Side-chain swaps in a minibinder against a bacterial HEPN domain protein

The target, a bacterial HEPN domain-containing protein: MDREEYERWLAQAKHTLASAERDAEEGDYDWASFKAQQAGEYALKGLLRGLGQAAHGHSLKRLLSVLEGTGVAIPPELLESAQELDIHYVPARYPDAYPEGSPFEFYNAKRAREALEAARRILTWVEDAWRAL

The starting binder, 82 residues long: QGLSKDEYTTLSLIELMRQRDEAKARARERARRGGPAGLRAELDRIAARFFNALIRIQRAYERYPDPEEMYRAQLRVLAELQ

Predicted complex (target, then binder):
Amino acid sequence: MDREEYERWLAQAKHTLASAERDAEEGDYDWASFKAQQAGEYALKGLLRGLGQAAHGHSLKRLLSVLEGTGVAIPPELLESAQELDIHYVPARYPDAYPEGSPFEFYNAKRAREALEAARRILTWVEDAWRAL
Amino acid sequence: QGLSKDEYTTLSLIELMRQRDEAKARARERARRGGPAGLRAELDRIAARFFNALIRIQRAYERYPDPEEMYRAQLRVLAELQ
């Protein structure tokens, strides 16, 4: 068990989630959603690293698959949260430059709230899983 | 030294988010001191500028197989925001 790695990653996850909540309060729904995905990613990487496992990539669903391969039971609602957050990871193939304004005009308060809720569920689950070790 | 591309990209994204938060804080301080009207327009411009930088960081991840070359490209993106 690598408690220092776990604690370092989890602290970053919590900081990032708090920042995402502030962005959503300020109407920056694209940034709130992206930060929610990042927070979930950092939390899952923290758990994997704490277990001495490799933690690669940005897909929360793939990170959960690695955890499941170690024998950790993954609740279905956690998989749903991971799938939702994975849509908020910004892919390299997004348009290069934009005019002023957000390129993700479909982002709104509802999507940001859903992303934040998904990230909170993942972070809470990670903390509970670590505590049970 | 010797970080993976994933680890370097995480560092770059954390720094990007930090720099954006600082830019927003500076804009609010200027508005608080009687700065330019249109604080929301300025915040929107900050959001767009940093989102463009986010995409460029991610494209460096796809473009460069070598972690050190990738990270140098990401650092150039971050430096342009200073």

The site is largely helical. It includes the target's aromatic Trp31, Phe34 and Tyr42, its acidic Asp23, Glu26, Asp28 and Asp30, and loops around Gly57 and Tyr94. The binder meets it with two helices.

All structures here are computed, and outcomes rest on predictions rather than measured affinities. Each step makes one swap in the parent, the best binder so far, and only a predicted improvement replaces that parent.

Step 1. Arg59, in the binder's second helix, rests against target Ala92 and hydrogen-bonds to the backbone of Tyr94. Is Arg59Ser likely to make the binder stickier toward the target?

Result: No, likely far less sticky. The variant cannot be placed reliably on the target. Serine is presumably too short to supply arginine's packing and hydrogen bond.

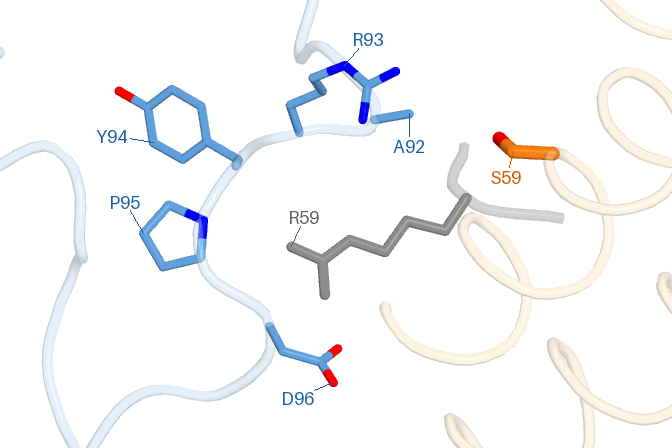
Arg59Ser laid onto the parent's pose near target Ala92 and Tyr94, with the old side chain gray, the new one orange and target residues blue. Here and below, any dashes link polar atoms that lie close in one sampled model; the text counts only contacts that most of the models share.

Step 2. Phe51, in the binder's second helix, touches target Asp30, Trp31, Val90 and Pro103. Would the Phe51Trp variant be expected to bind less well than the parent?

Result: No; better binding is expected, and the swap is carried forward. Tryptophan lies against target Asp30, Trp31 and Phe34, while binder Thr9 picks up target His58. The larger ring probably fills this aromatic patch more fully.

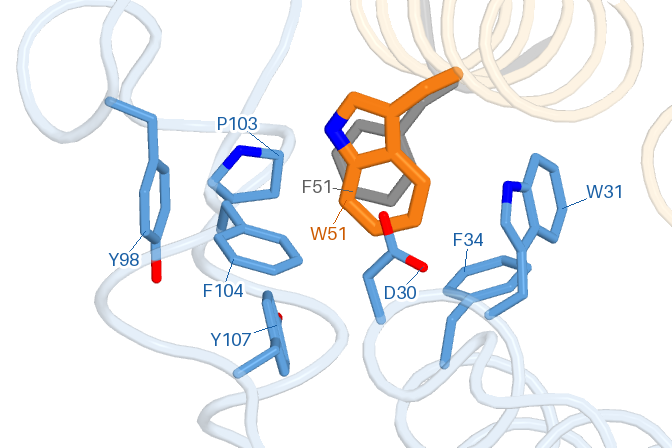
Phe51Trp with target Asp30, Trp31, Phe34 and Pro103.

Step 3. Asp6, early in the binder's first helix, touches target His56 and hydrogen-bonds to the backbone of Gly57. How does Asp6Glu change affinity?

Result: It probably leaves it unchanged. Glutamate contacts target His56, Gly57 and His58 and forms a salt bridge with Lys45. Losing the hydrogen bond and approaching the target's negative Glu41 may cancel that gain.

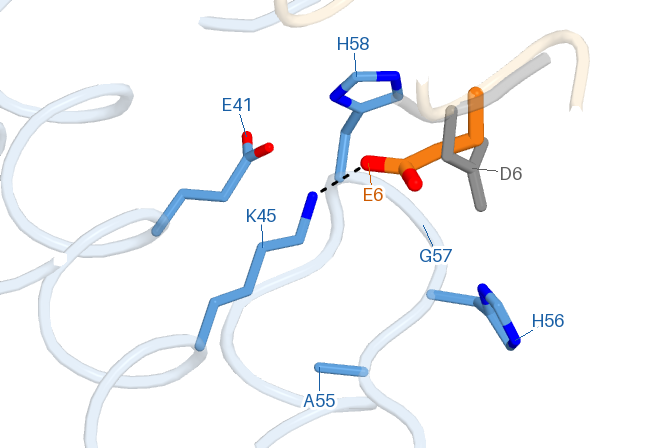
Asp6Glu with target Glu41, Lys45, His56 and Gly57.

Step 4. A turn further along, binder Thr10 sits against target Trp9 and Tyr42. Briefly, what does Thr10Glu do to binding?

Result: Little effect is predicted. Glutamate keeps target Trp9 and exchanges Tyr42 for a salt bridge with Lys45. Here too, repulsion from target Glu41 may offset the new attraction.

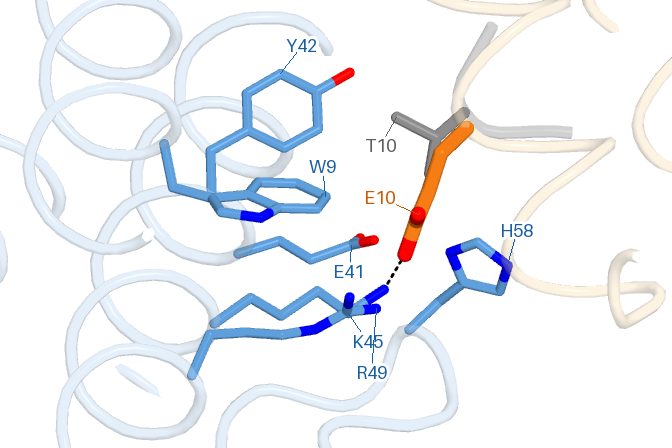
Thr10Glu with target Trp9, Glu41, Tyr42 and Lys45.

Step 5. Glu62, in the binder's second helix, has no lasting target contact in this parent. Can you tell whether Glu62Asp improves or worsens binding?

Result: Neither; the prediction looks neutral. Aspartate also stays free of the target, so shortening the side chain probably matters little.

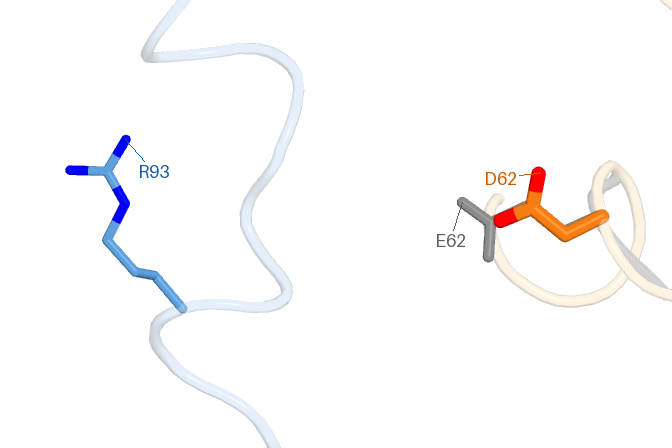
Glu62Asp with target Arg93.

Step 6. Phe50, in the binder's second helix, leans on target Trp31. Is Phe50Ile likely to make the binder stickier?

Result: No, likely much less sticky. Isoleucine still reaches Trp31, but binder Thr9, Leu13 and Leu16 lose target His58, Phe34 and Trp31 respectively, although other contacts form. Replacing a flat ring with a branched chain may shift how the helices sit.

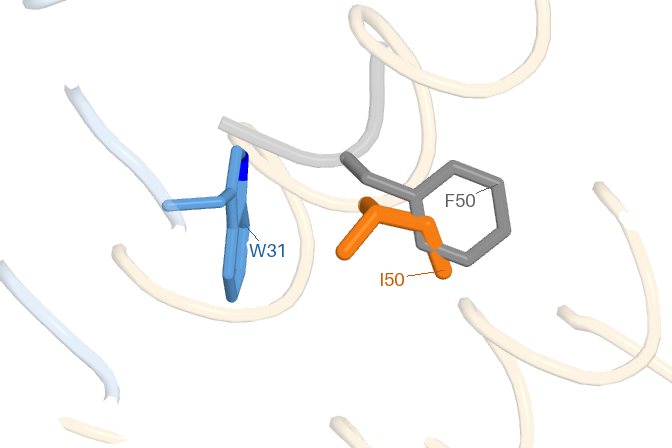
Phe50Ile with target Trp31.

Step 7. One turn on, binder Leu54 nestles against target Trp31 and Phe34. Would the Leu54Phe variant be expected to bind less well than the parent?

Result: Yes, much weaker binding is predicted. The new ring touches target Phe34 but not Trp31, and binder Thr10 loses target Tyr42. The space probably suits leucine's shape better than a larger, rigid ring.

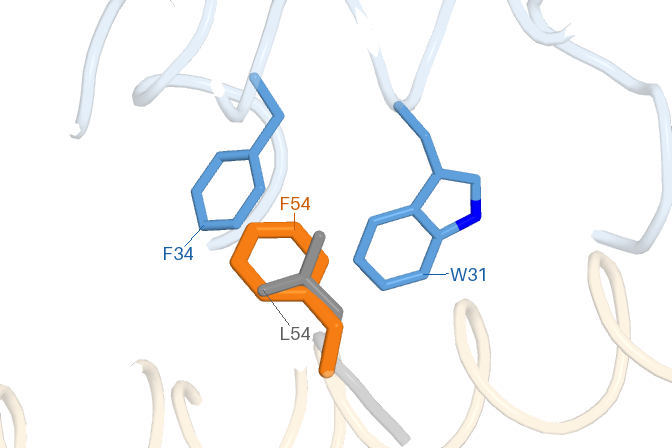
Leu54Phe with target Trp31 and Phe34.

Step 8. Arg28, late in the binder's first helix, forms a salt bridge with target Glu26. How does Arg28Asn change affinity?

Result: It probably stays about the same. Asparagine makes no persistent target contact, which suggests that this peripheral salt bridge contributes little.

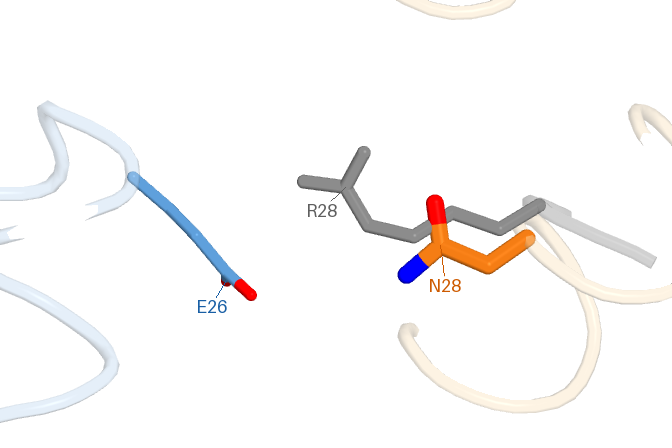
Arg28Asn with target Glu26.

Step 9. Binder Asp6 still meets target His56 and the backbone of Gly57. In brief, how does Asp6Trp affect binding?

Result: No real effect is expected. Tryptophan lies along target His56, Gly57 and His58 without the hydrogen bond. Since glutamate is also tolerated, packing along this loop may be able to stand in for that bond.

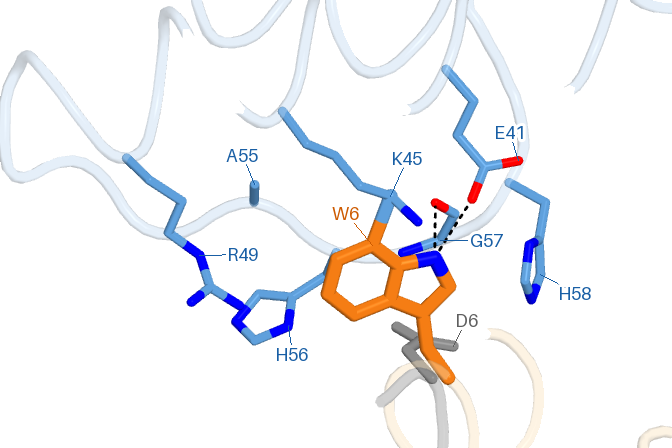
Asp6Trp with target His56, Gly57 and His58.

Step 10. Lys24, in the binder's first helix, forms salt bridges with target Asp23, Glu26 and Asp28. Can you tell whether Lys24Arg improves or worsens binding?

Result: Neither; modelled binding is similar. Arginine pairs with target Glu26 and Asp28 but lets go of Asp23. Keeping a positive charge at this acidic cluster appears to be enough.

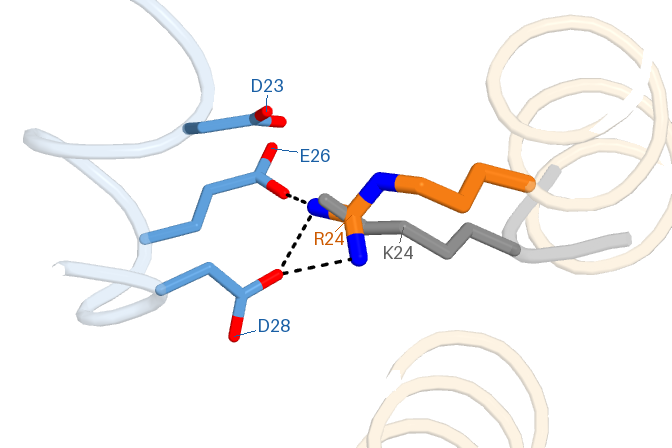
Lys24Arg with target Asp23, Glu26 and Asp28.

Step 11. Pro65 lies in a binder loop and has no regular contact with the target. Is Pro65Gly likely to make the binder stickier?

Result: No, likely unchanged. Glycine makes no contact either, and any added flexibility seems too remote to disturb the interface.

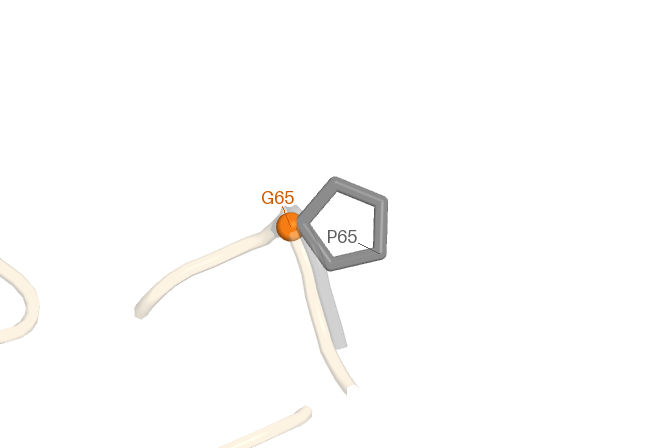
Pro65Gly, with no target residue near enough to draw.

Step 12. Asp44, in the binder's second helix, has no settled partner on the target. Would the Asp44Arg variant be expected to bind less well than the parent?

Result: No; better binding is predicted, and Arg44 joins Trp51 in the parent. Arginine forms salt bridges with target Asp28 and Asp30 and touches Phe104. Binder Arg40, Ala47 and Gln58 also gain hydrogen bonds to the target. The likely benefit is a long, positive side chain where a negative one faced an acidic surface.

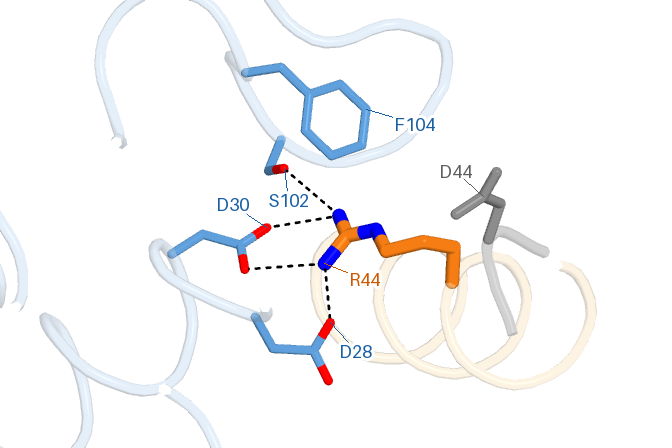
Asp44Arg with target Asp28, Asp30 and Phe104.

Step 13. In this parent, binder Thr10 rests on target Trp9. How does Thr10Leu change affinity?

Result: It probably lowers it sharply. Leucine meets target Tyr42 instead, and binder Thr9, Ile14 and Met17 lose target His58, Tyr42 and Thr16 respectively. Glutamate, tolerated in an earlier parent, keeps the Trp9 contact, so length alone seems an unlikely cause. Leucine's nonpolar, forked end may displace its neighbours.

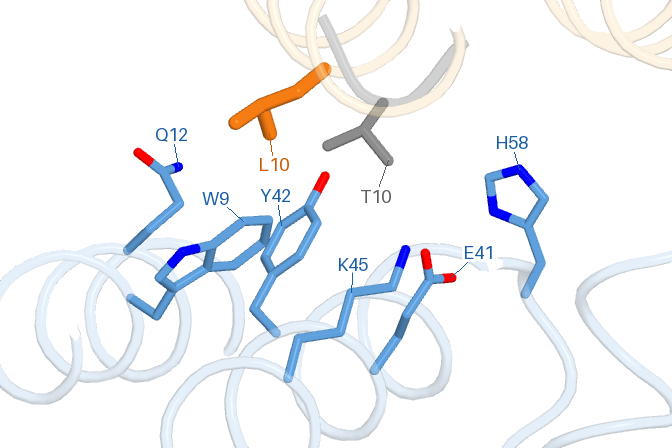
Thr10Leu with target Trp9, Tyr42 and Lys45.

Step 14. Binder Phe50 still lies against target Trp31. Briefly, what does Phe50Met do to binding?

Result: It is predicted to impair it greatly. Methionine keeps the Trp31 contact, and binder Arg40 loses its hydrogen bond to the backbone of target Glu26, which hardly explains so large a drop. With isoleucine also faring poorly, the aromatic ring itself probably matters.

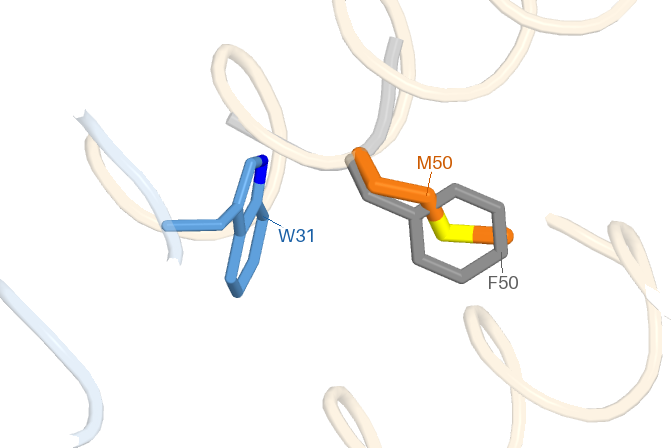
Phe50Met with target Trp31.

Step 15. Arg20, in the binder's first helix, forms salt bridges with target Asp23 and Asp28, touches Trp31 and lies near the positive Lys35. Can you tell whether Arg20Leu improves or worsens binding?

Result: It improves predicted binding, and the swap is kept. Leucine retains the Trp31 contact and gives up the salt bridges. Nonpolar packing and relief from repulsion by target Lys35 may outweigh that loss, particularly as binder Lys24 and Arg44 already engage the acidic cluster.

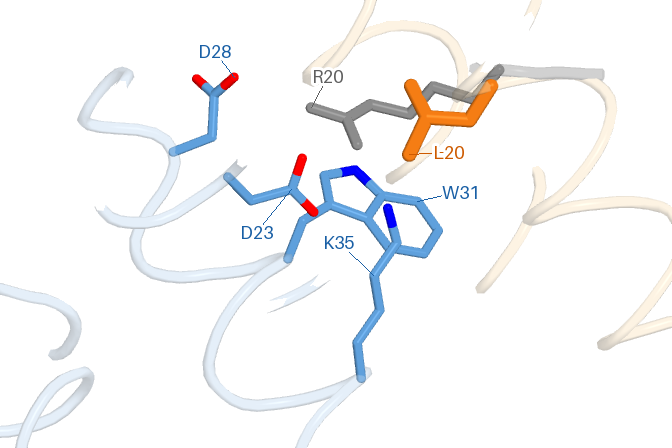
Arg20Leu with target Asp23, Asp28, Trp31 and Lys35.

Step 16. Binder Lys24 continues to pair with target Asp23, Glu26 and Asp28. Is Lys24Leu likely to make the binder stickier?

Result: No, likely far less sticky. No trustworthy bound arrangement emerges, so new contacts cannot be assigned. Together with the earlier tolerance of arginine, this suggests that the position needs a positive charge.

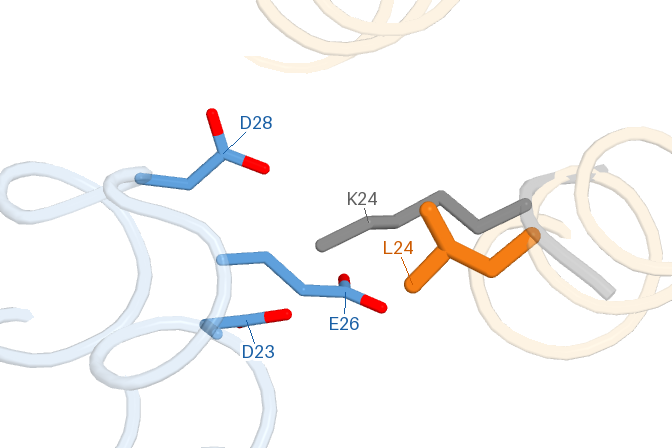
Lys24Leu laid onto the parent's pose near target Asp23, Glu26 and Asp28.

Step 17. Asn52, in the binder's second helix, only grazes target Asp96. Would the Asn52Leu variant be expected to bind less well than the parent?

Result: No, comparable binding is expected. Leucine settles against target Pro95 while binder Leu54 loses target Pro91, perhaps an even trade.

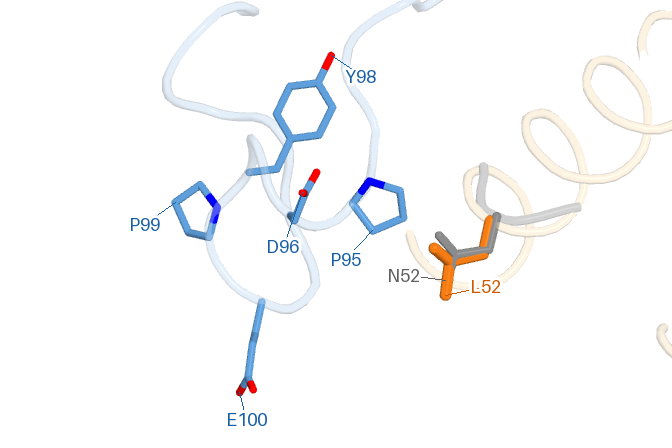
Asn52Leu with target Pro95, Asp96 and Tyr98.

Step 18. Ile14, in the binder's first helix, contacts target Gln12 and Tyr42. How does Ile14Leu change affinity?

Result: It probably leaves it unchanged. Leucine keeps the same partners, which apparently suffices even though binder Thr10 loses target Trp9 and binder Met17 loses target Thr16.

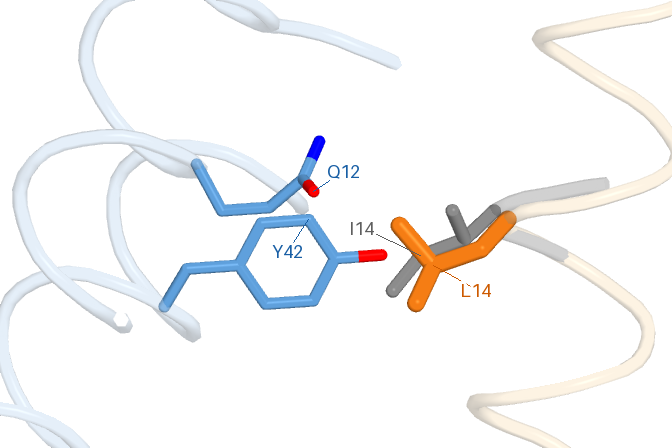
Ile14Leu with target Gln12 and Tyr42.

The best design overall carries Phe51Trp/Asp44Arg/Arg20Leu and is predicted to bind far better than the start.

Its sequence: QGLSKDEYTTLSLIELMRQLDEAKARARERARRGGPAGLRAELRRIAARFWNALIRIQRAYERYPDPEEMYRAQLRVLAELQ

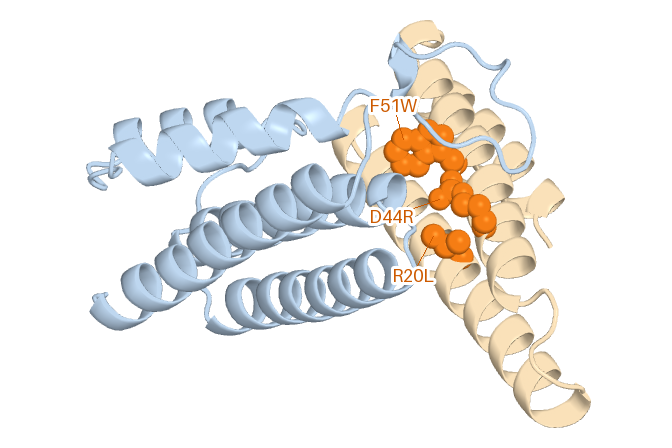
The whole final complex, with the target pale blue, the binder pale orange and the side chains that differ from the start as orange spheres.

The predictions favor a closely fitted nonpolar core around target Trp31 and Phe34. On the binder, that means phenylalanine at 50, tryptophan at 51 and leucine at 20 and 54. Beside this core, they favor positive side chains facing the target's acidic cluster: lysine or arginine at binder position 24 and arginine at 44. They also favor keeping binder Arg59, which reaches the target backbone around Ala92, and a polar threonine or glutamate at binder position 10, next to target Trp9.

Binder positions 6, 14, 28, 52, 62 and 65 accept the swaps tried with little predicted change. What the predictions advise against is removing the ring at 50, introducing one at 54, shortening 59 to serine, or placing leucine at 10 or 24.